A lone tryptophan sits in a loop of the target, a lipocalin-like domain-containing protein from Pedobacter, beside a valine, a cysteine and an isoleucine. A 63-residue minibinder is modelled against this stretch. Every structure and binding outcome here is computed rather than measured.

Target: MKLIKTYLVMLLAALTFIGCKKQTSLDLSGTYTIKSSAKLFIPKNRNIATLTASDFADSRCPANAICVWEGVGTVKIKFKDEVKEQTIELCTGGCAVVSKSKAQDITLNNLNYTVELTELSPYPGTGTANSTKKATIVIKRK

Starting binder: PVQFQLYNRNGPLFRVTAYFDRVEEDRDTATLYYYFYDDGRRWTIRLEVDARTGIPLRSMVTQ

This is the structural model for those sequences.
Amino acid sequence: MKLIKTYLVMLLAALTFIGCKKQTSLDLSGTYTIKSSAKLFIPKNRNIATLTASDFADSRCPANAICVWEGVGTVKIKFKDEVKEQTIELCTGGCAVVSKSKAQDITLNNLNYTVELTELSPYPGTGTANSTKKATIVIKRK
Amino acid sequence: PVQFQLYNRNGPLFRVTAYFDRVEEDRDTATLYYYFYDDGRRWTIRLEVDARTGIPLRSMVTQ
């Protein structure tokens, strides 16, 4: 009888620890704008993940021009969490012509996301060629 | 002659029939020149492609 009561107490304590350990990975979904050569920490004011953007390239038809294809804008986004670094390439514009993707799947901080490039700025031919390059991405929980 | 779909920043415009003029080639890039007439004016198509793959790199239509 004492041993049975002890096992029941130990079992109940184990169940409460399981219930109390509802620490889940934070959802990092959102829209993020990343400047060239800058680090972006997400969520803001925490270092759960770090994003960087590099290798900006843009062949989109310039503002006030006429072209014979849409062109594409591309960027590489590096994601860093506690476990790994990974780099993906994202495309905007006429991406099918060059067999590139507008969106990619990643695992970040133990959760799965789709990442889509929605904007590369400045747009070509807007008179802002020397302004800071930026990529806007949407991270959406799968 | 070759048909081209024209584009601007906002998307597709209209299609033109253009005639080959010349090609200028270097190690990595071929630049194709075509011309077409529209509304009594002559227009030049300049199309840069990767010399190995033919994938478009840059294009422009000028008068």
């Amino acid at each position: 009888m004492k041993l049975i009561k002890t096992y029941l107490v130990m079992l109940l304590a184990a169940l409460t620890f399981i219930g109390c350990k509802k620490q889940t990975s934070l959802d990092l979904s959102g829209t993020y704008t990343i400047k060239s050569s800058a680090k972006l920490f997400i969520p803001k004011n925490r270092n759960i993940a770090t994003l960087t953007a590099s290798d900006f390239a843009d062949s989109r038809c310039p503002a006030n021009a006429i072209c014979v294809w849409e062109g594409v804008g591309t960027v590489k986004i590096k994601f860093k969490d506690e476990v790994k670094e990974q780099t993906i390439e994202l495309c905007t514009g006429g991406c099918a012509v060059v067999s590139k993707s507008k969106a990619q799947d990643i695992t970040l901080n133990n959760l799965n996301y789709t990442v889509e490039l929605t904007e590369l700025s400045p747009y070509p031919g807007t008179g802002t060629a020397n302004s800071t390059k930026k990529a806007t991405i949407v991270i959406k929980r799968k | 002659p070759v048909q081209f779909q024209l584009y601007n920043r906002n998307g597709p415009l209209f299609r033109v029939t253009a005639y080959f003029d010349r090609v200028e080639e270097d190690r990595d890039t071929a630049t194709l020149y075509y011309y077409f007439y529209d509304d009594g004016r002559r227009w030049t198509i300049r199309l840069e492609v990767d010399a190995r793959t033919g994938i478009p790199l840059r294009s422009m239509v000028t008068q």

Each design mutates the template, the best binder so far.

## Design 1

Problem: Binder Phe4 rests on target Val68, Leu47 grazes it, and Pro56 meets target Trp69 and Val97. Is F4Y/L47F/P56A worth pursuing?

Solution: No, predicted binding is far worse. Both new rings contact Val68, but Ala56 keeps only Trp69. Crowding or the loss of proline's rigidity may be responsible.

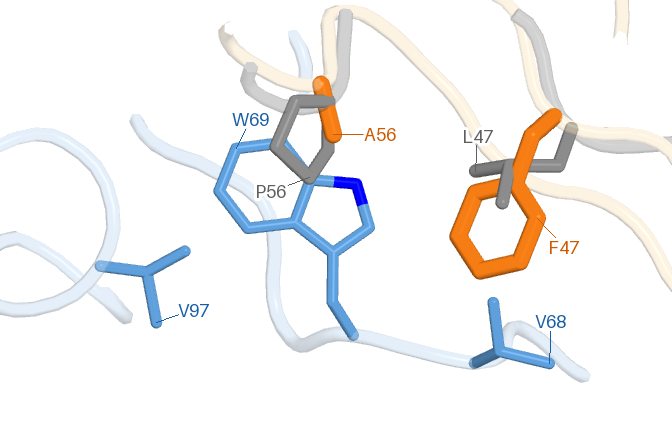
P56A and L47F near target Val68, Trp69 and Val97, with old side chains gray, new ones orange and target residues blue. In every panel, a dashed line is a polar contact in that particular model; the text counts only contacts that most of the models share.

## Design 2

Problem: Binder Gln5 brushes target Cys67 and Val68, while Arg9 lies against target Ala63 and Tyr123. Does Q5S/R9F sacrifice binding strength?

Solution: Yes, much predicted strength is lost. Ser5 stays peripheral and Phe9 keeps arginine's partners, so the contacts leave the drop unexplained.

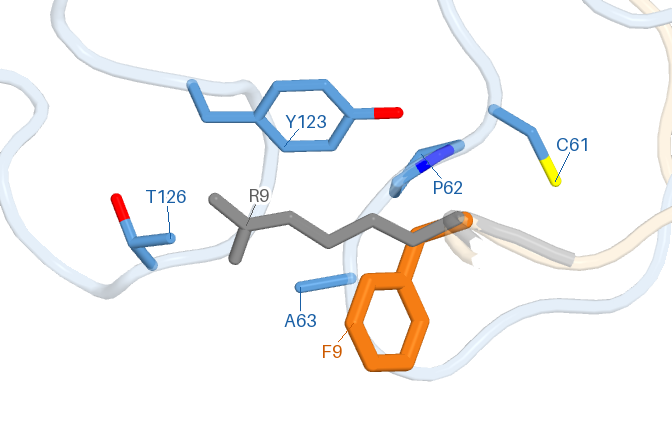
R9F near target Ala63 and Tyr123.

## Design 3

Problem: Binder Ile45 contacts target Val68, binder Ser59 hydrogen-bonds to that valine's backbone, and Met60 skims target Ile66. Does I45L/S59G/M60F hold the target more firmly?

Solution: No, less firmly, as modelled. Leu45 keeps Val68, Gly59 bonds to it backbone to backbone, and Phe60 gains target Cys67 as binder Val61 loses it. Glycine may loosen the strand.

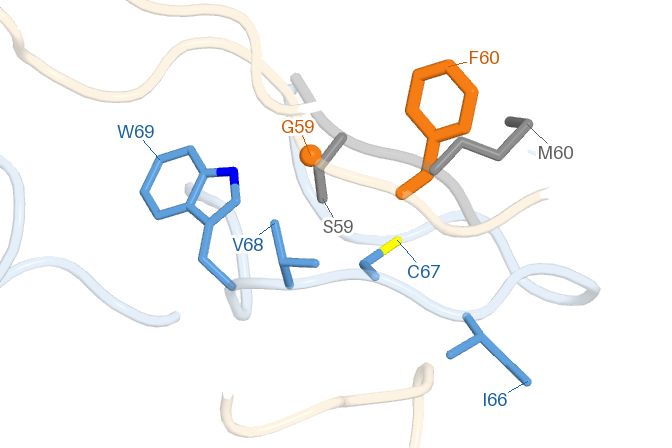
S59G and M60F near target Ile66, Cys67 and Val68.

## Design 4

Problem: Binder Phe4 contacts target Val68, Leu57 grazes target Ser59 and Trp69, and Met60 skims target Ile66. Does F4M/L57N/M60V improve binding?

Solution: Yes, predicted binding improves, and this becomes the template. Met4 keeps Val68, Val60 stays peripheral, and Asn57's backbone hydrogen-bonds to Trp69. Binder Arg58 gains target Ser59, and Pro56 trades target Val97 for Val98. Asparagine may favor a backbone shape suited to Trp69, though no mutation is tested alone.

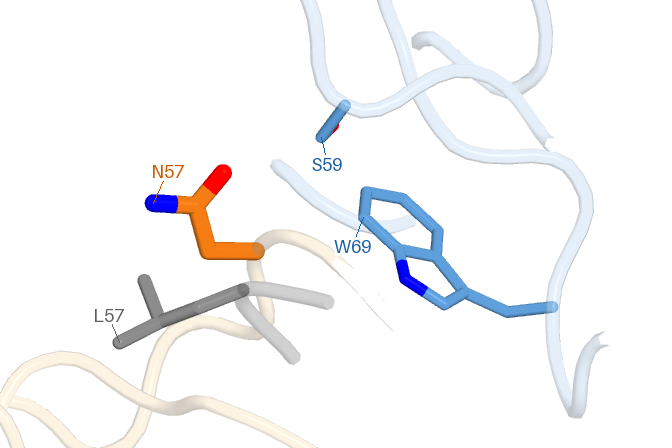
L57N near target Ser59 and Trp69.

## Design 5

Problem: Binder Arg46 has no lasting target contact, Asn57 bonds to target Trp69, and Arg58 leans on target Ser59. How would R46T/N57I/R58G change engagement?

Solution: It weakens predicted engagement. Thr46 stays apart, Ile57 and Gly58 make only glancing contact, and binder Pro56 loses target Val98. The missing hydrogen bond and packing probably contribute.

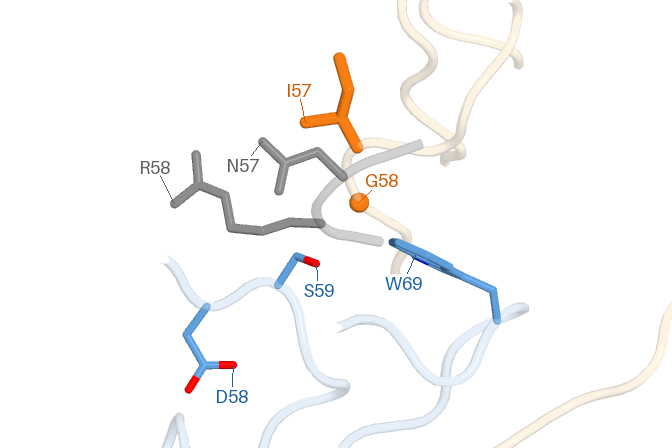
N57I and R58G near target Asp58, Ser59 and Trp69.

## Design 6

Problem: Binder Leu6 and Ile45 sit against target Ile66 and Val68, respectively. Does L6F/I45E tend to improve or spoil binding?

Solution: It badly spoils predicted binding. Phe6 reaches both residues, but Glu45 hardly meets Val68, and binder positions 56 to 58 lose contacts. A charge likely suits this greasy spot poorly.

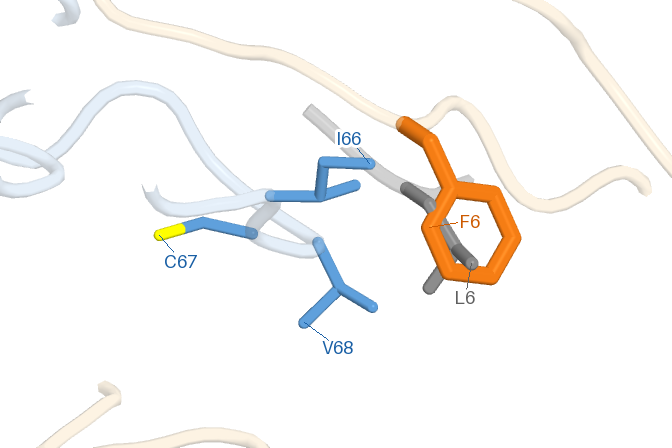
L6F near target Ile66, Cys67 and Val68.

## Design 7

Problem: Binder Tyr7 pairs backbones with target Cys67 and lies across Val68, Trp69 and Glu70, while binder Ile55 meets Val98 in a target helix. Is Y7F/I55L worth pursuing?

Solution: Yes, it is predicted to bind better and becomes the template. Both positions keep their contacts, and binder Pro56 regains target Val97. Dropping the hydroxyl or reshaping the loop side chain may allow a closer fit.

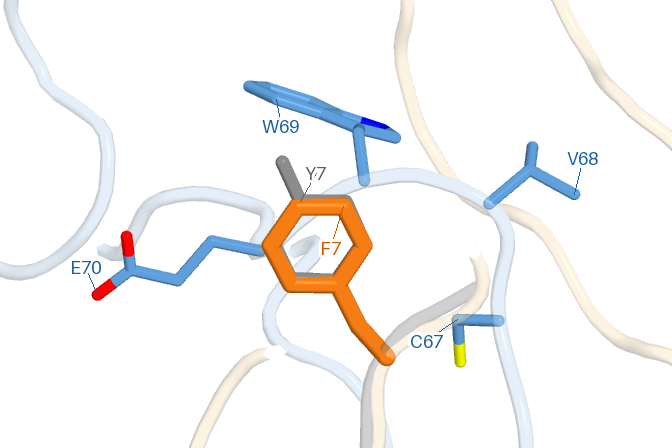
Y7F near target Cys67 through Glu70.

## Design 8

Problem: Binder Phe7 spans target Cys67 through Glu70, Leu55 meets target Val98, and Pro56 touches target Trp69, Val97 and Val98. Does F7N/L55V/P56K sacrifice strength?

Solution: Yes, predicted strength falls sharply. The binder cannot be placed reliably, so its contacts are unknown. Replacing nonpolar rings with polar side chains plausibly removes important packing.

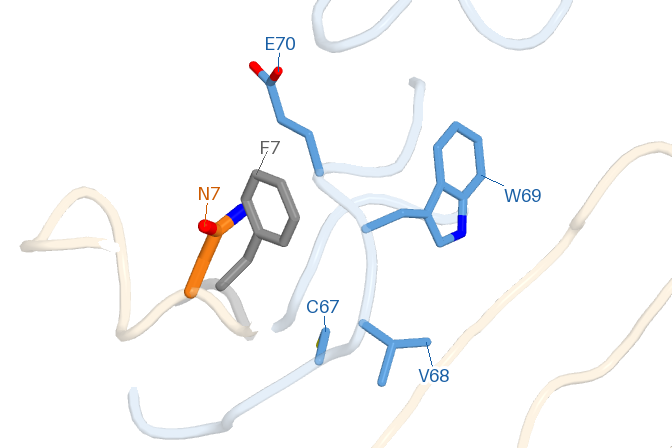
F7N laid onto the template's pose, near target Cys67 through Glu70.

## Design 9

Problem: Binder Ile45 contacts target Val68, and Pro56 bridges target Trp69 and the helical valines. Does I45D/P56I hold the target more firmly?

Solution: No, far less firmly in the prediction. Asp45 leaves Val68, Ile56 keeps only Trp69, and neighboring binder residues lose contacts. An acid beside valine and a reshaped loop are both plausible causes.

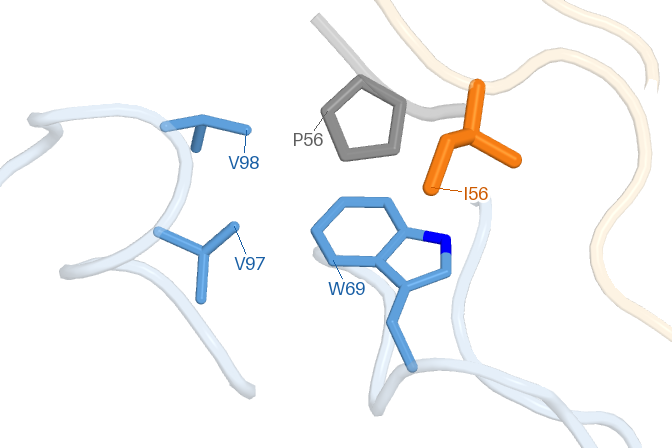
P56I near target Trp69, Val97 and Val98.

## Design 10

Problem: Binder Arg9 touches target Ala63 and Tyr123. Binder Val61 pairs backbones with target Ile66 and nestles against it and Cys67. Does R9K/V61L improve binding?

Solution: No, computed binding is much worse. Lys9 keeps its partners, but Leu61 loses Cys67, and binder Asn57's bond and Arg58's packing disappear. Valine's compact branching may fit this strand better.

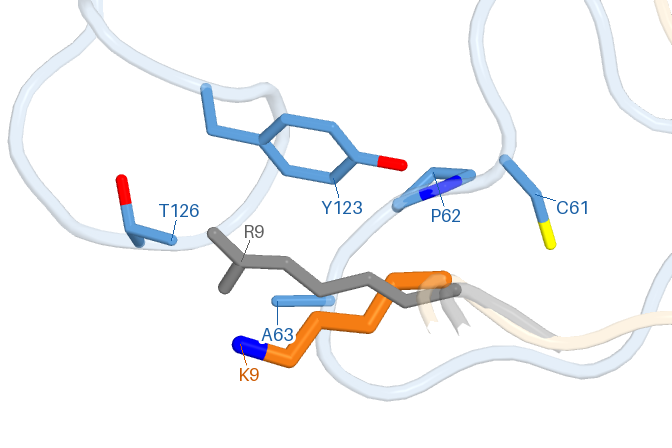
R9K near target Ala63 and Tyr123.

## Design 11

Problem: Binder Asn57 bonds to target Trp69, and Val61 contacts target Ile66 and Cys67. How would N57L/V61M change engagement?

Solution: It greatly weakens modelled engagement. Leu57 loses the bond, Met61 loses Cys67, and binder Arg58 leaves target Ser59. A longer side chain at 61 may again unsettle the strand, though Leu57 could share the blame.

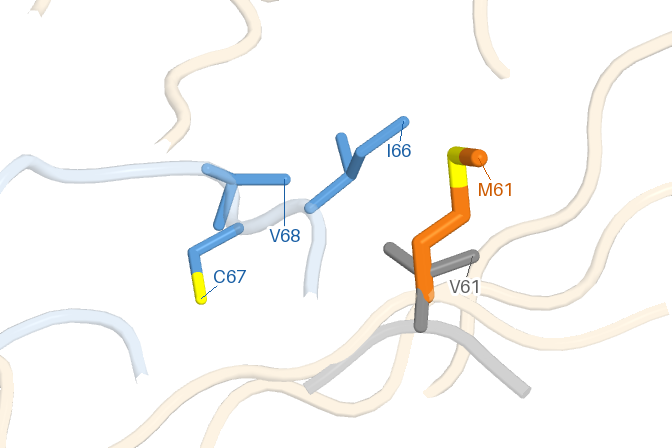
V61M near target Ile66, Cys67 and Val68.

## Design 12

Problem: Binder Gln5 brushes target Cys67 and Val68, Phe7 spans target Cys67 through Glu70, and Asn57 bonds to target Trp69. Does Q5Y/F7Y/N57L improve or spoil binding?

Solution: It is expected to spoil it severely. The tyrosines keep the old contacts, but Leu57's backbone bonds to target Ser59 instead, and binder Arg58 loses its packing. That rearrangement may be costly.

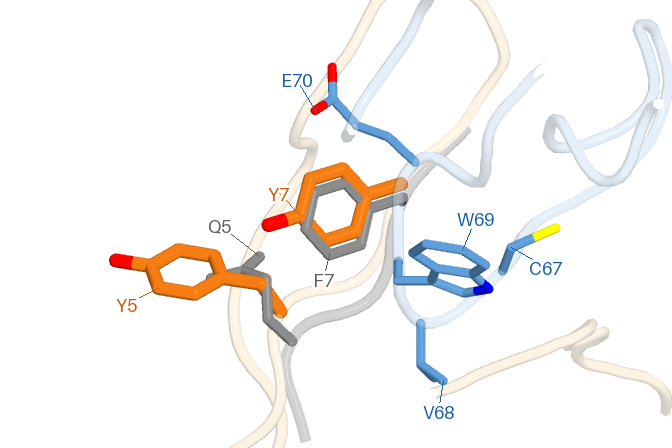
F7Y and Q5Y near target Cys67 through Glu70.

## Design 13

Problem: Binder Phe7 lies along target Cys67 through Glu70, and Val60 skims target Ala65, Ile66 and Cys67. Is F7Y/V60Q worth pursuing?

Solution: No, predicted binding is worse. Tyr7 keeps its partners and Gln60 grazes only Ile66. The contacts explain little, though added polarity may be unwelcome.

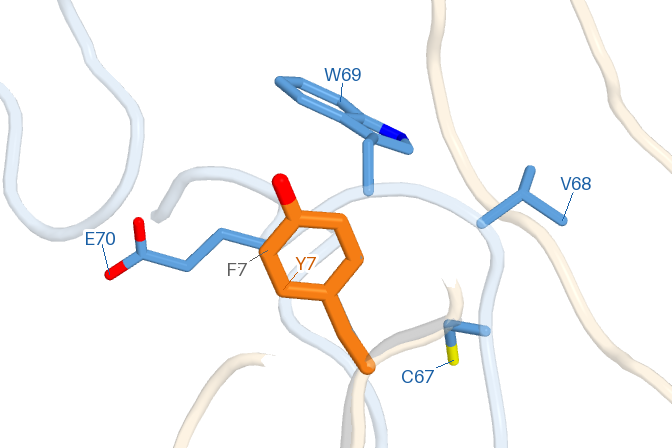
F7Y near target Cys67 through Glu70.

## Design 14

Problem: Binder Arg9 rests on target Ala63 and Tyr123, and Asn57 bonds to target Trp69. Does R9K/N57V sacrifice strength?

Solution: Yes, the predicted loss is large. Lys9 keeps its contacts, but Val57 lacks the bond, and binder Leu47 and Arg58 slip from target Val68 and Ser59. Losing asparagine is a likely factor, although lysine cannot be cleared.

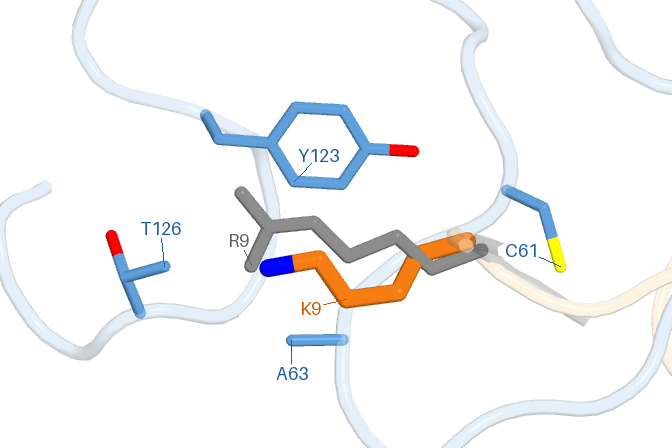
R9K near target Cys61, Ala63, Tyr123 and Thr126.

## Design 15

Problem: Binder Phe7 spans target Cys67 through Glu70, Asn8 brushes target Cys61 and Ala65, and binder Ser59 bonds to target Val68's backbone. Does F7W/N8Y/S59R hold the target more firmly?

Solution: No, the predicted hold is far weaker, and no trustworthy arrangement emerges. The larger side chains may not fit around the target loop.

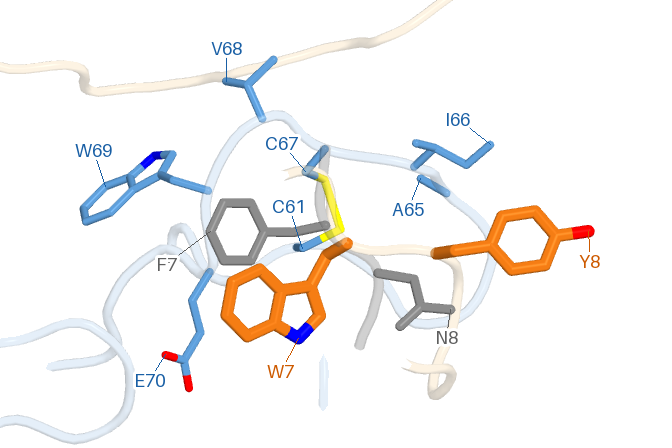
F7W and N8Y near target Cys61 and Ala65 through Glu70.

## Design 16

Problem: Binder Phe7 and Ser59 both meet target Val68, through packing and a hydrogen bond respectively. Does F7Y/S59D tend to improve or spoil binding?

Solution: It greatly spoils computed binding. Tyr7 keeps its contacts, and Asp59 adds packing and hydrogen bonds to the target loop. However, binder Pro56 loses target Val97 and Val98, and Asn57 loses its bond. The gains may not repay these losses and the cost of burying a charge.

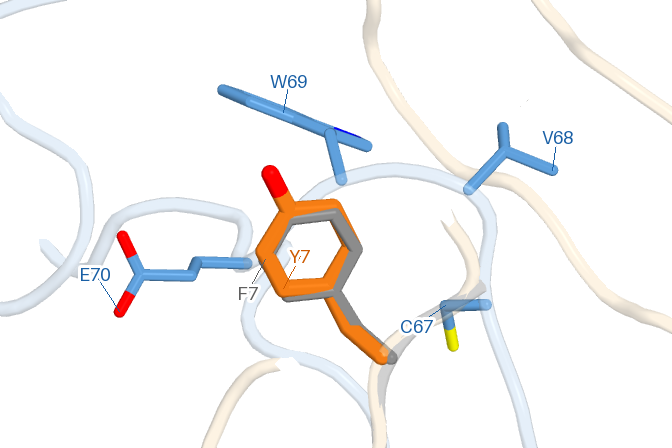
F7Y near target Cys67 through Glu70.

## What the target wants

Design 7 has the best predicted binding, carrying F4M, Y7F, I55L, L57N and M60V.

Final binder: PVQMQLFNRNGPLFRVTAYFDRVEEDRDTATLYYYFYDDGRRWTIRLEVDARTGLPNRSVVTQ

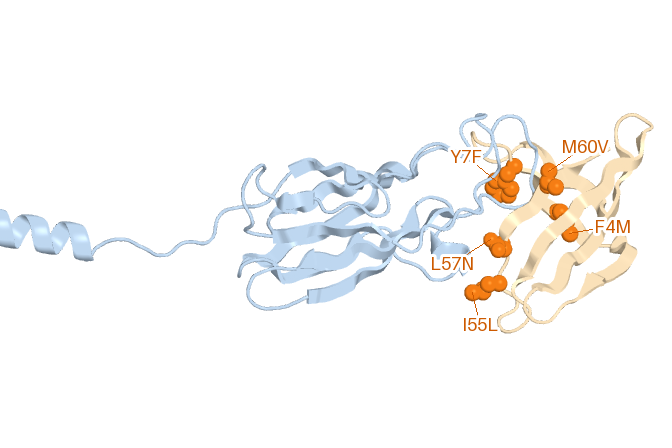
The final complex, with the target pale blue, the binder pale orange and side chains changed from the start as orange spheres.

The predictions favor a nonpolar cradle for the target loop: binder Leu6, Leu13 and Val61 against target Ile66, and binder Met4, Phe7, Ile45 and Leu47 around target Val68. Hydrogen bonds align it, joining binder Val61, Phe7, Ser59 and Asn57 to target Ile66, Cys67, Val68 and Trp69, respectively. At the edges, binder Leu55 and Pro56 cover the target's helical valines, and binder Arg9 meets target Ala63 and Tyr123.

Because mutations come in groups, individual preferences remain inferences. The predictions favor phenylalanine at binder position 7, arginine at 9, proline at 56, asparagine at 57, small polar serine at 59 and compact valine at 61. They disfavor acids at 45, charges at 59, longer side chains at 61, and new contacts won at the expense of those around target Trp69.